# A nanobody against a Heyndrickxia ginsengihumi esterase/lipase family protein

Target, an esterase/lipase family protein from Heyndrickxia ginsengihumi: MFLEEGVTIKVILIHGFNKTSKDMWTLENNLKQFGYECFSPDFELTYKEIEHSTAVLEEILEEMDTFHLKTDEKVHLIGHSTGGLVIRKLIANSKYVHKIGRLF

Starting nanobody, numbered sequentially along its chain: QVQLQESGGGLVQAGGSLRLSCAASGSFSYILVNDWDRQAPGKQRELVATIFRRGRTFYADSVKGRFTISRDNAKNTVYLQMNSLKPEDTAVYYCNALVIFPDGGMPVYWGQGTQVTVSS

Co-folded model of the target and the binder:
């Protein structure tokens, strides 16, 4: 199995309330079949404040920027339900907004 | 594929101290986020403390100044130092970790929980 280096688009999949990354697996598998590199974090949206999940997403973006993204490369975010709220909260306050490509 | 093993819980008198440990084992790249949560009988589970890989920390207001979260990245172990314990700190304490896998997986794993009982 071969991936075409330098063409792989990176996507973070952000699940909603009372869900886990498992609820994103169908979308993830479809995107992987089209050659996307997917990251599917578990968020504790049921038990923890939205601010916690936003801080976690920010830490993921910093990790990706340091170790996984090329200088001009961006990562795309796909949010489902309250996952979209995490994205909107992040965009309002994060210094990593410039590393975000498309939002879905 | 990842296990979290908690230790250090027990019975302690008010004003005393305990140190909880949570060791991670298994096949993974690294741990990005560690939380300690707790749940007292009849209460909702609540976040106690968070530590990120880069060392940033957060604490619940009820434990600030009394509890300290720390981690040893070489041992994949997170600690919760609990000082000046109060009866209201009595709960089952759970560690959890957001783990990074080489394939892009970022699941959260939970420990089984360890009982902390603070007597008056």
């Amino acid at each position: 199995m071969f991936l075409e280096e330098g063409v792989t688009i990176k996507v973070i999949l952000i699940h909603g309330f009372n869900k886990t990354s498992k609820d994103m697996w169908t979308l993830e598998n479809n995107l992987k079949q089209f050659g996307y590199e997917c990251f599917s974090p578990d968020f504790e949206l049921t038990y923890k404040e939205i601010e916690h999940s936003t801080a976690v997403l920010e830490e993921i973006l910093e990790e990706m920027d340091t170790f996984h993204l090329k200088t001009d490369e961006k990562v795309h975010l796909i949010g489902h339900s309250t996952g979209g709220l995490v994205i909107r909260k992040l965009i309002a306050n994060s210094k990593y907004v410039h590393k975000i490509g498309r939002l879905f | 594929q990842v296990q979290l093993q908690e230790s250090g819980g027990g019975l302690v008198q008010a004003g005393g101290s305990l140190r909880l440990s949570c060791a991670a084992s298994g096949s993974f790249s690294y741990i990005l986020v560690n939380d300690w949560d707790r749940q007292a009988p009849g209460k909702q589970r609540e976040l106690v403390a968070t530590i990120f890989r880069r060392g940033r920390t957060f604490y619940a207001d009820s434990v600030k100044g009394r509890f300290t979260i720390s981690r040893d990245n070489a041992k994949n172990t997170v600690y919760l130092q609990m000082n000046s314990l109060k009866p209201e700190d009595t709960a089952v304490y759970y560690c959890n970790a957001l783990v990074i896998f080489p394939d892009g997986g970022m699941p959260v794993y939970w420990g089984q929980g360890t009982q902390v009982t603070v007597s008056s």

Every structure and outcome here is a computed prediction; binding has not been measured.

## CDR3 and the target segment from Phe39 to Lys48

The first mutant changes Val108 to Ile in the binder's CDR3, and it ranks better than the starting design. Both residues rest against target Asp42 and hydrogen-bond to it through their backbone, but the extra carbon of Ile also reaches target Glu44. Binder Arg45 gains a salt bridge to that glutamate, while binder Asp35 and Asp37 come close to it despite their like charge. The added packing and salt bridge plausibly outweigh any repulsion. Ile108 is carried forward.

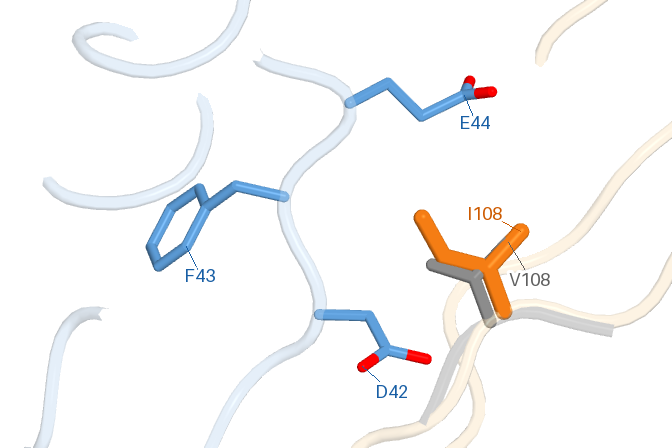
Val108 to Ile beside target Asp42, Phe43 and Glu44, with the old side chain gray, the new one orange and target residues blue. These views use one predicted model apiece and draw its polar contacts as dashes; the text goes by what most predictions agree on, which may be fewer bonds.

Changing Met106 to Ile in the same loop is predicted to be tolerated, with no gain. The backbone hydrogen bond with target Asp42 survives, as does packing against target Pro41 and Ile60. The shorter side chain gives up target Phe39, a loss perhaps offset by new contacts from binder Arg54 and Leu98. Met106 stays.

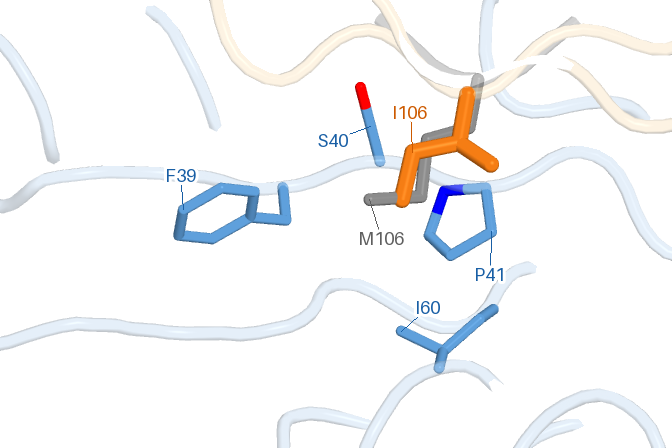
Met106 to Ile, with target Phe39, Ser40, Pro41 and Ile60.

With Ile108 to Thr, the modelled interface deteriorates. Thr adds a hydrogen bond to the backbone of target Asp42 but no longer reaches Glu44, and the salt bridge from binder Arg45 disappears. The new polar contact seems a poor exchange for the reach of Ile.

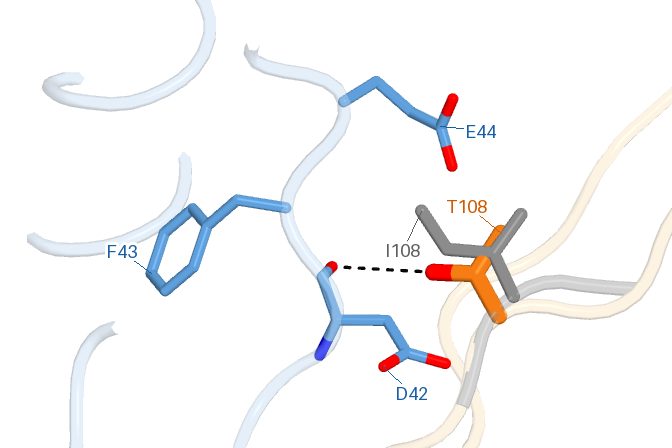
Ile108 to Thr, with target Asp42, Phe43 and Glu44.

A double CDR3 mutant, Leu98 to Trp and Asp103 to Arg, scores below the best design so far. Where Leu only grazes the target, Trp lies against its Glu44, His52 and Val56 and hydrogen-bonds to the backbone of its Asp42. Arg103 loses the aspartate's faint contact with target Cys38, and binder Arg56 loses a salt bridge to target Glu59. Neither substitution can be blamed alone, but extra contacts clearly do not guarantee a better design.

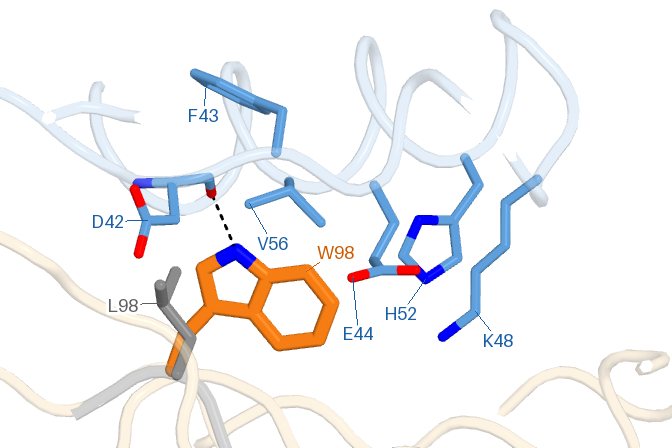
Leu98 to Trp among target Asp42, Glu44, His52 and Val56.

Asn96 to Glu together with Gly104 to Ser, both in CDR3, leaves the ranking about level. Glu96 turns a marginal contact with target Lys48 into a salt bridge. Ser104 meets target Phe39 but lacks the glycine's backbone hydrogen bond with Ser40, and binder Arg45 parts from target Glu44. Gains and losses may cancel, and neither substitution is kept.

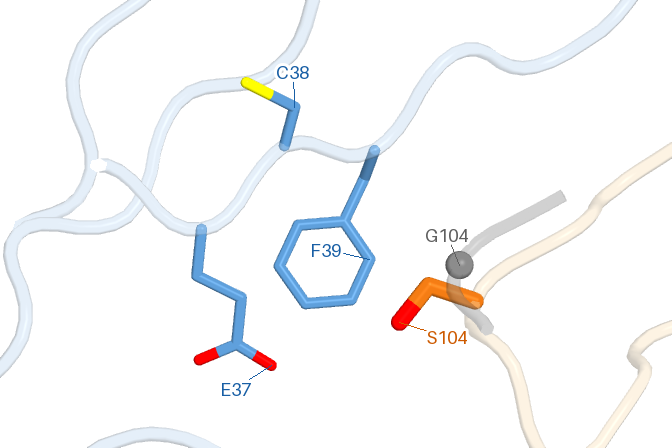
Gly104 to Ser near target Glu37, Cys38 and Phe39.

## CDR1 and CDR2 along the target helix

Arg54 to His in CDR2 scores about the same as the best design so far. Arg lies against target Glu62 and forms a salt bridge with it, whereas His hydrogen-bonds to Glu59. One polar contact with this acidic helix apparently serves as well as the other. Arg54 remains.

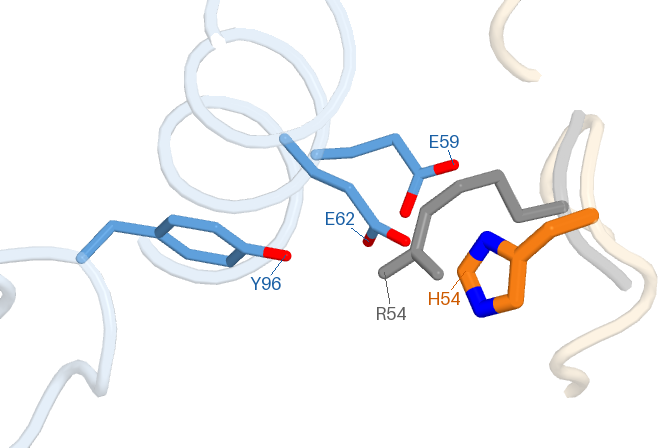
Arg54 to His, with target Glu59, Glu62 and Tyr96.

When Phe58 changes to Met, also in CDR2, the modelled interface improves. Phe has no lasting contact with the target, and Met only brushes its Glu51, His52 and Ala55. The clearer gains lie elsewhere: binder Thr50 now packs and hydrogen-bonds with target His52, and binder Met106 adds a backbone hydrogen bond with target Ser40. The slimmer, flexible side chain may let its neighbours settle against the helix. Met58 joins Ile108 in the best design so far.

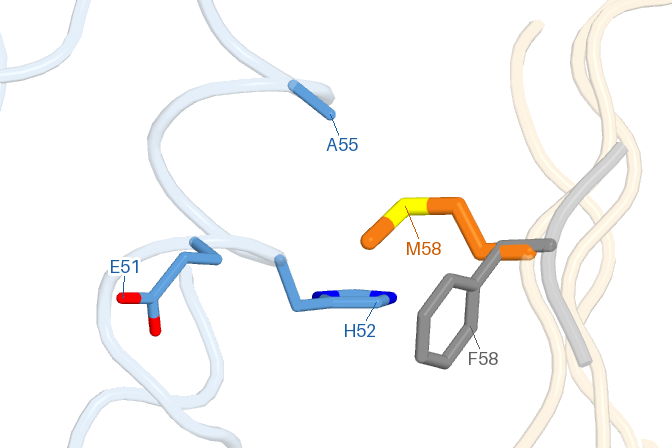
Phe58 to Met beside target Glu51, His52 and Ala55.

Leu32 to Lys in CDR1, combined with Met58 to Asn in CDR2, ranks far worse. Lys keeps the leucine's contact with target Glu63 and adds a salt bridge, but binder Tyr30 loses both its hydrogen bond and its packing there. Asn58 drops the methionine's light contacts with the helix. Either replacement of a nonpolar side chain could be responsible.

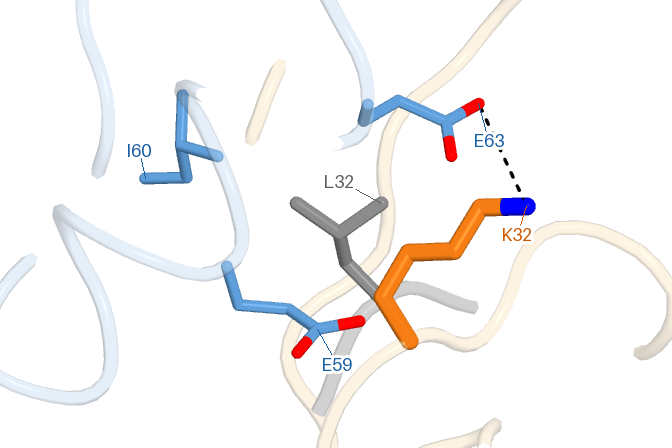
Leu32 to Lys, with target Glu59, Ile60 and Glu63.

## CDR3 beside target Ser40, Asp42 and Glu44

Gly105 to Ala in CDR3 makes little difference to the ranking. Both residues merely skim target Ser40, so the added methyl group seems to find room but no useful partner. Binder Arg54 loses a salt bridge to target Glu59 without evident cost. Gly105 is retained.

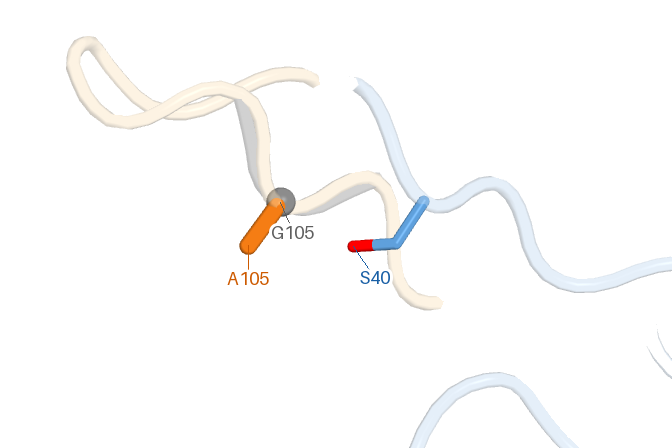
Gly105 to Ala next to target Ser40.

The substitution Ile108 to His is predicted to be damaging. His keeps the backbone hydrogen bond to target Asp42 and still touches Glu44, but it stops packing against Asp42. Contacts with target Lys48 also rearrange, as binder Leu47 withdraws and Asn96 and Trp110 engage. A flat, polar ring probably fits this site less well than a branched hydrocarbon.

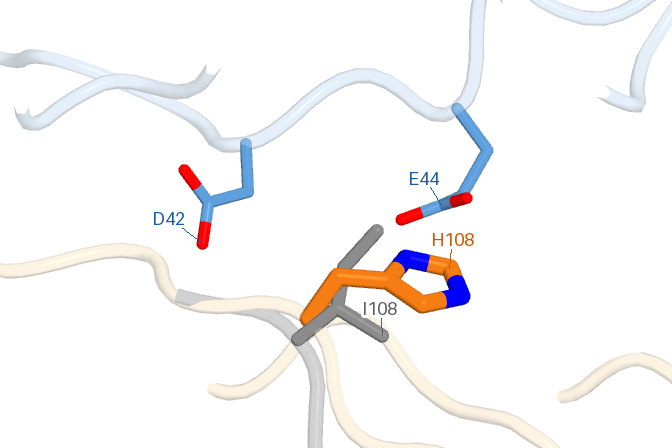
Ile108 to His, with target Asp42 and Glu44.

Ile108 to Thr, now in the presence of Met58, scores far below the best design so far. Thr again holds target Asp42 and misses Glu44. This time binder Gly104 also loses its backbone hydrogen bond with target Ser40, which suggests that the disturbance spreads along the loop.

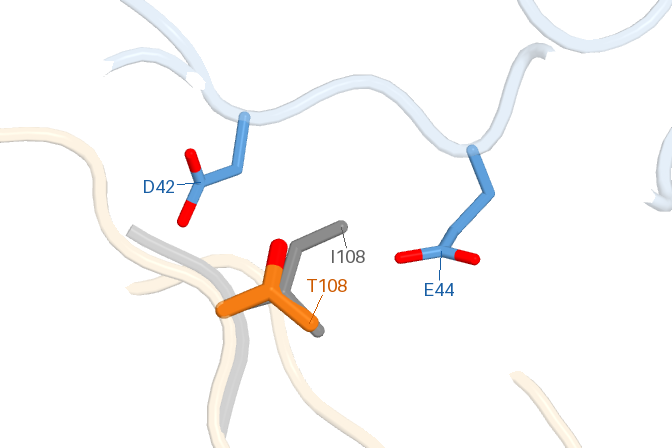
Ile108 to Thr, with target Asp42 and Glu44.

Returning Ile108 to Val ranks worse. Val preserves the contacts with target Asp42 but falls short of Glu44, mirroring the first mutant. Since Val is also nonpolar and branched, length appears to matter as well as chemistry.

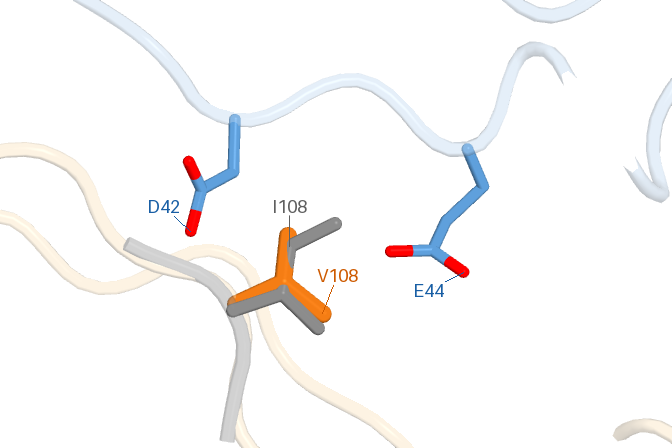
Ile108 to Val, with target Asp42 and Glu44.

The modelled interface deteriorates with Asp103 to Tyr in CDR3. Asp sits at the fringe of target Lys32 and Cys38, while Tyr finds no stable partner. Binder Gly104 and Met106 both lose their backbone hydrogen bonds with target Ser40. Despite its slight direct contact, Asp103 may help position the loop for that pairing.

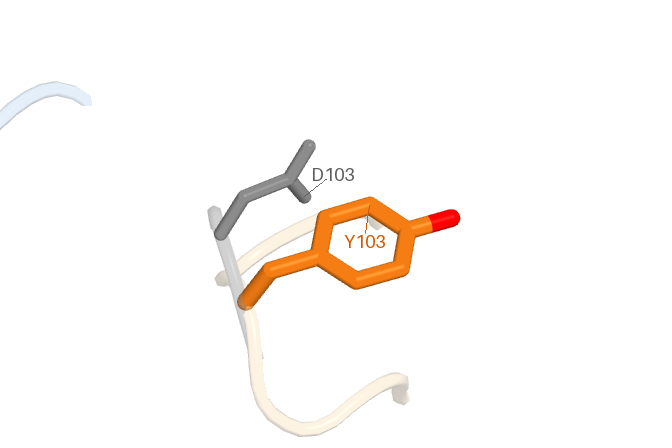
Asp103 to Tyr, with no target residue near enough to be drawn.

## The target surface around Glu63

Tyr30 to His in CDR1, paired with Arg56 to Glu in CDR2, is predicted to be advantageous. His gives up the tyrosine's hydrogen bond to target Glu63 but still lies against it and also meets Phe67. Glu56 loses the arginine's salt bridge with target Glu58 and its hydrogen bond to the Ala55 backbone. Meanwhile, binder Leu98 and Ile100 gain packing against target Ile60 and Glu63, respectively. Better packing may outweigh the lost polar contacts, although the two substitutions cannot be judged separately. Both are carried forward.

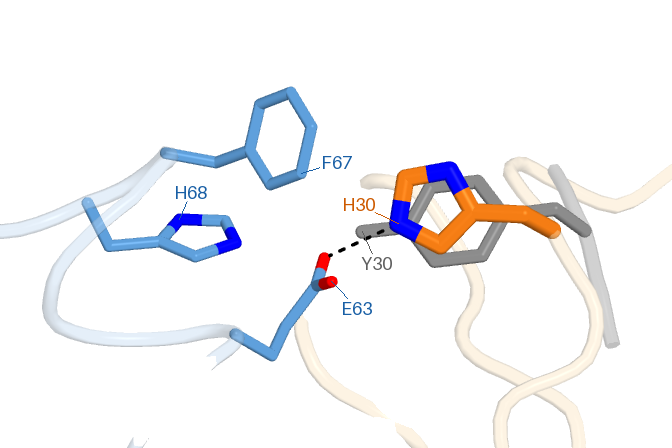
Tyr30 to His beside target Glu63, Phe67 and His68.

The CDR3 mutant with Ile100 to Val and Asp103 to Leu scores below this new best design so far. Val keeps target Glu63 but loses Phe39, and Leu103 has no persistent contact. Binder Met106 also leaves target Phe39, and the backbone bond between binder Gly104 and target Ser40 breaks. New packing by binder Leu32 and Ile108 apparently fails to compensate for the looser hold on the target strand.

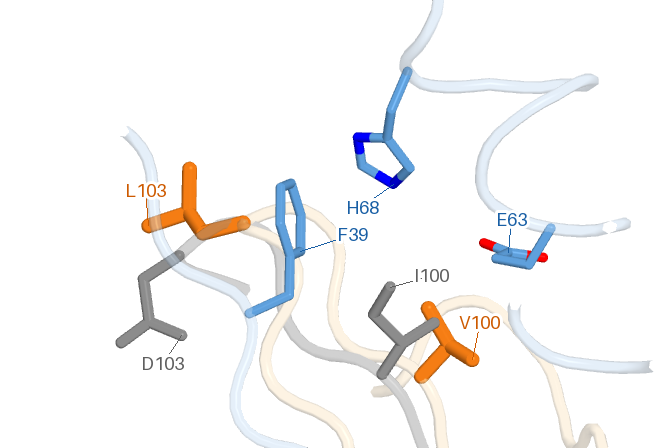
Ile100 to Val and Asp103 to Leu, with target Phe39, Glu63 and His68.

## The acidic patches at target Glu44 and Glu59

Ile108 to Tyr ranks far worse than the best design so far. Tyr makes the same kinds of contact with target Asp42 and Glu44 as Ile, so these do not explain the result. Elsewhere, binder Arg45 loses its salt bridge to target Glu44, and binder Asp35 and Asp37 no longer lie near that residue. The bulky ring may displace the glutamate.

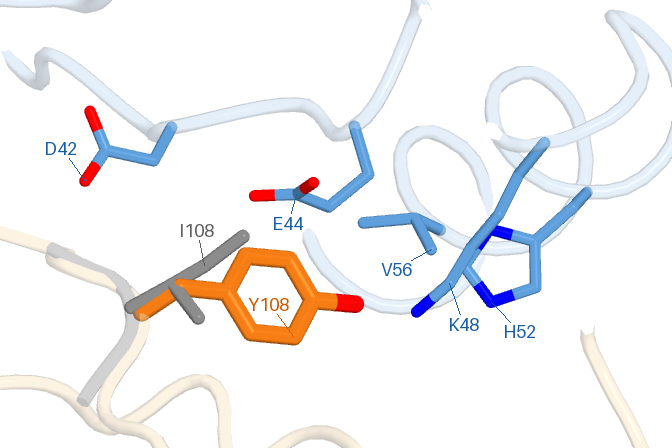
Ile108 to Tyr among target Asp42, Glu44, Lys48, His52 and Val56.

With Arg54 to His and Ile108 to His together, the modelled interface deteriorates sharply. His54 has a hydrogen bond to target Glu59, but lacks the arginine's salt bridge there and its packing along Glu59 and Glu62. His108 keeps contact with target Asp42 and Glu44, while binder Gly104 loses its bond with target Ser40. Earlier, His54 alone is neutral and His108 alone damaging, which points toward position 108, though the surrounding design has since changed.

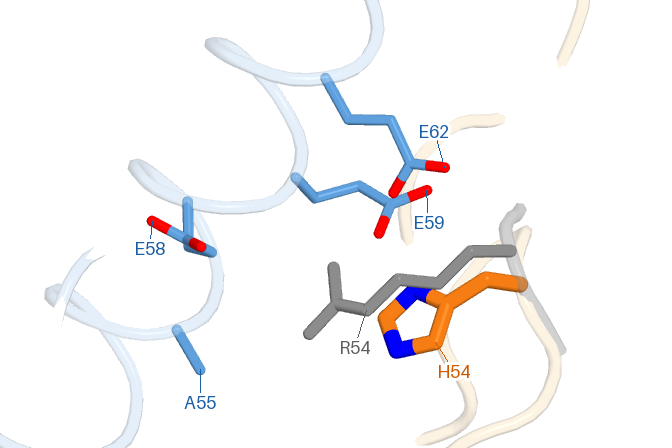
Arg54 to His near target Ala55, Glu58, Glu59 and Glu62.

## The interface as a whole

The best design overall carries Tyr30 to His, Arg56 to Glu, Phe58 to Met and Val108 to Ile. It ranks far better than the start, and its interface is predicted with confidence.

Final nanobody: QVQLQESGGGLVQAGGSLRLSCAASGSFSHILVNDWDRQAPGKQRELVATIFRRGETMYADSVKGRFTISRDNAKNTVYLQMNSLKPEDTAVYYCNALVIFPDGGMPIYWGQGTQVTVSS

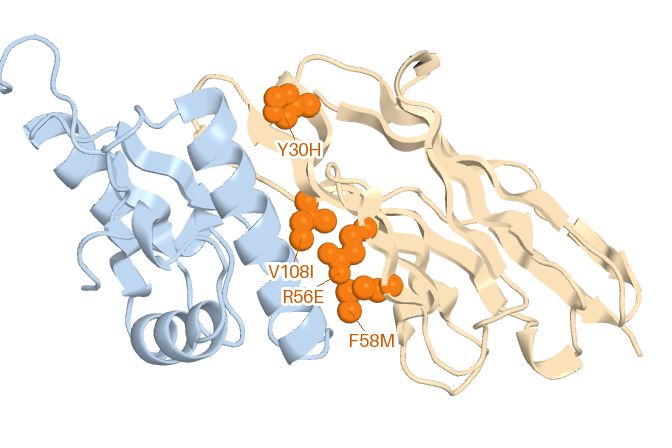
The final complex, with the target pale blue, the binder pale orange and the side chains that differ from the start as orange spheres.

The predictions favor a CDR3 that pairs its backbone with target Ser40 and Asp42, through binder Gly104, Met106 and Ile108, while nonpolar side chains at 98, 100 and 106 cover target Phe39, Pro41 and Ile60. The clearest preference is for Ile at 108, an aliphatic side chain long enough to span target Asp42 and Glu44. Nearby, binder Arg45 and Trp110 engage target Glu44, and binder Asp35 and Asp37 form salt bridges with target Lys48, although no mutant tests these binder positions.

Along the target helix, binder Val33, Thr50 and Phe52 supply packing, and Arg54 faces the glutamates, where His is also tolerated alone. The predictions favor flexible Met over Phe at 58, beside target His52, and favor His30 and Glu56 as a pair.

They disfavor shorter, polar or aromatic residues at 108, as well as Lys32 combined with Asn58. Every mutant that replaces Asp103 also ranks worse. An added salt bridge or hydrogen bond is no reliable route to stronger predicted binding when it comes at the expense of existing packing or backbone pairing.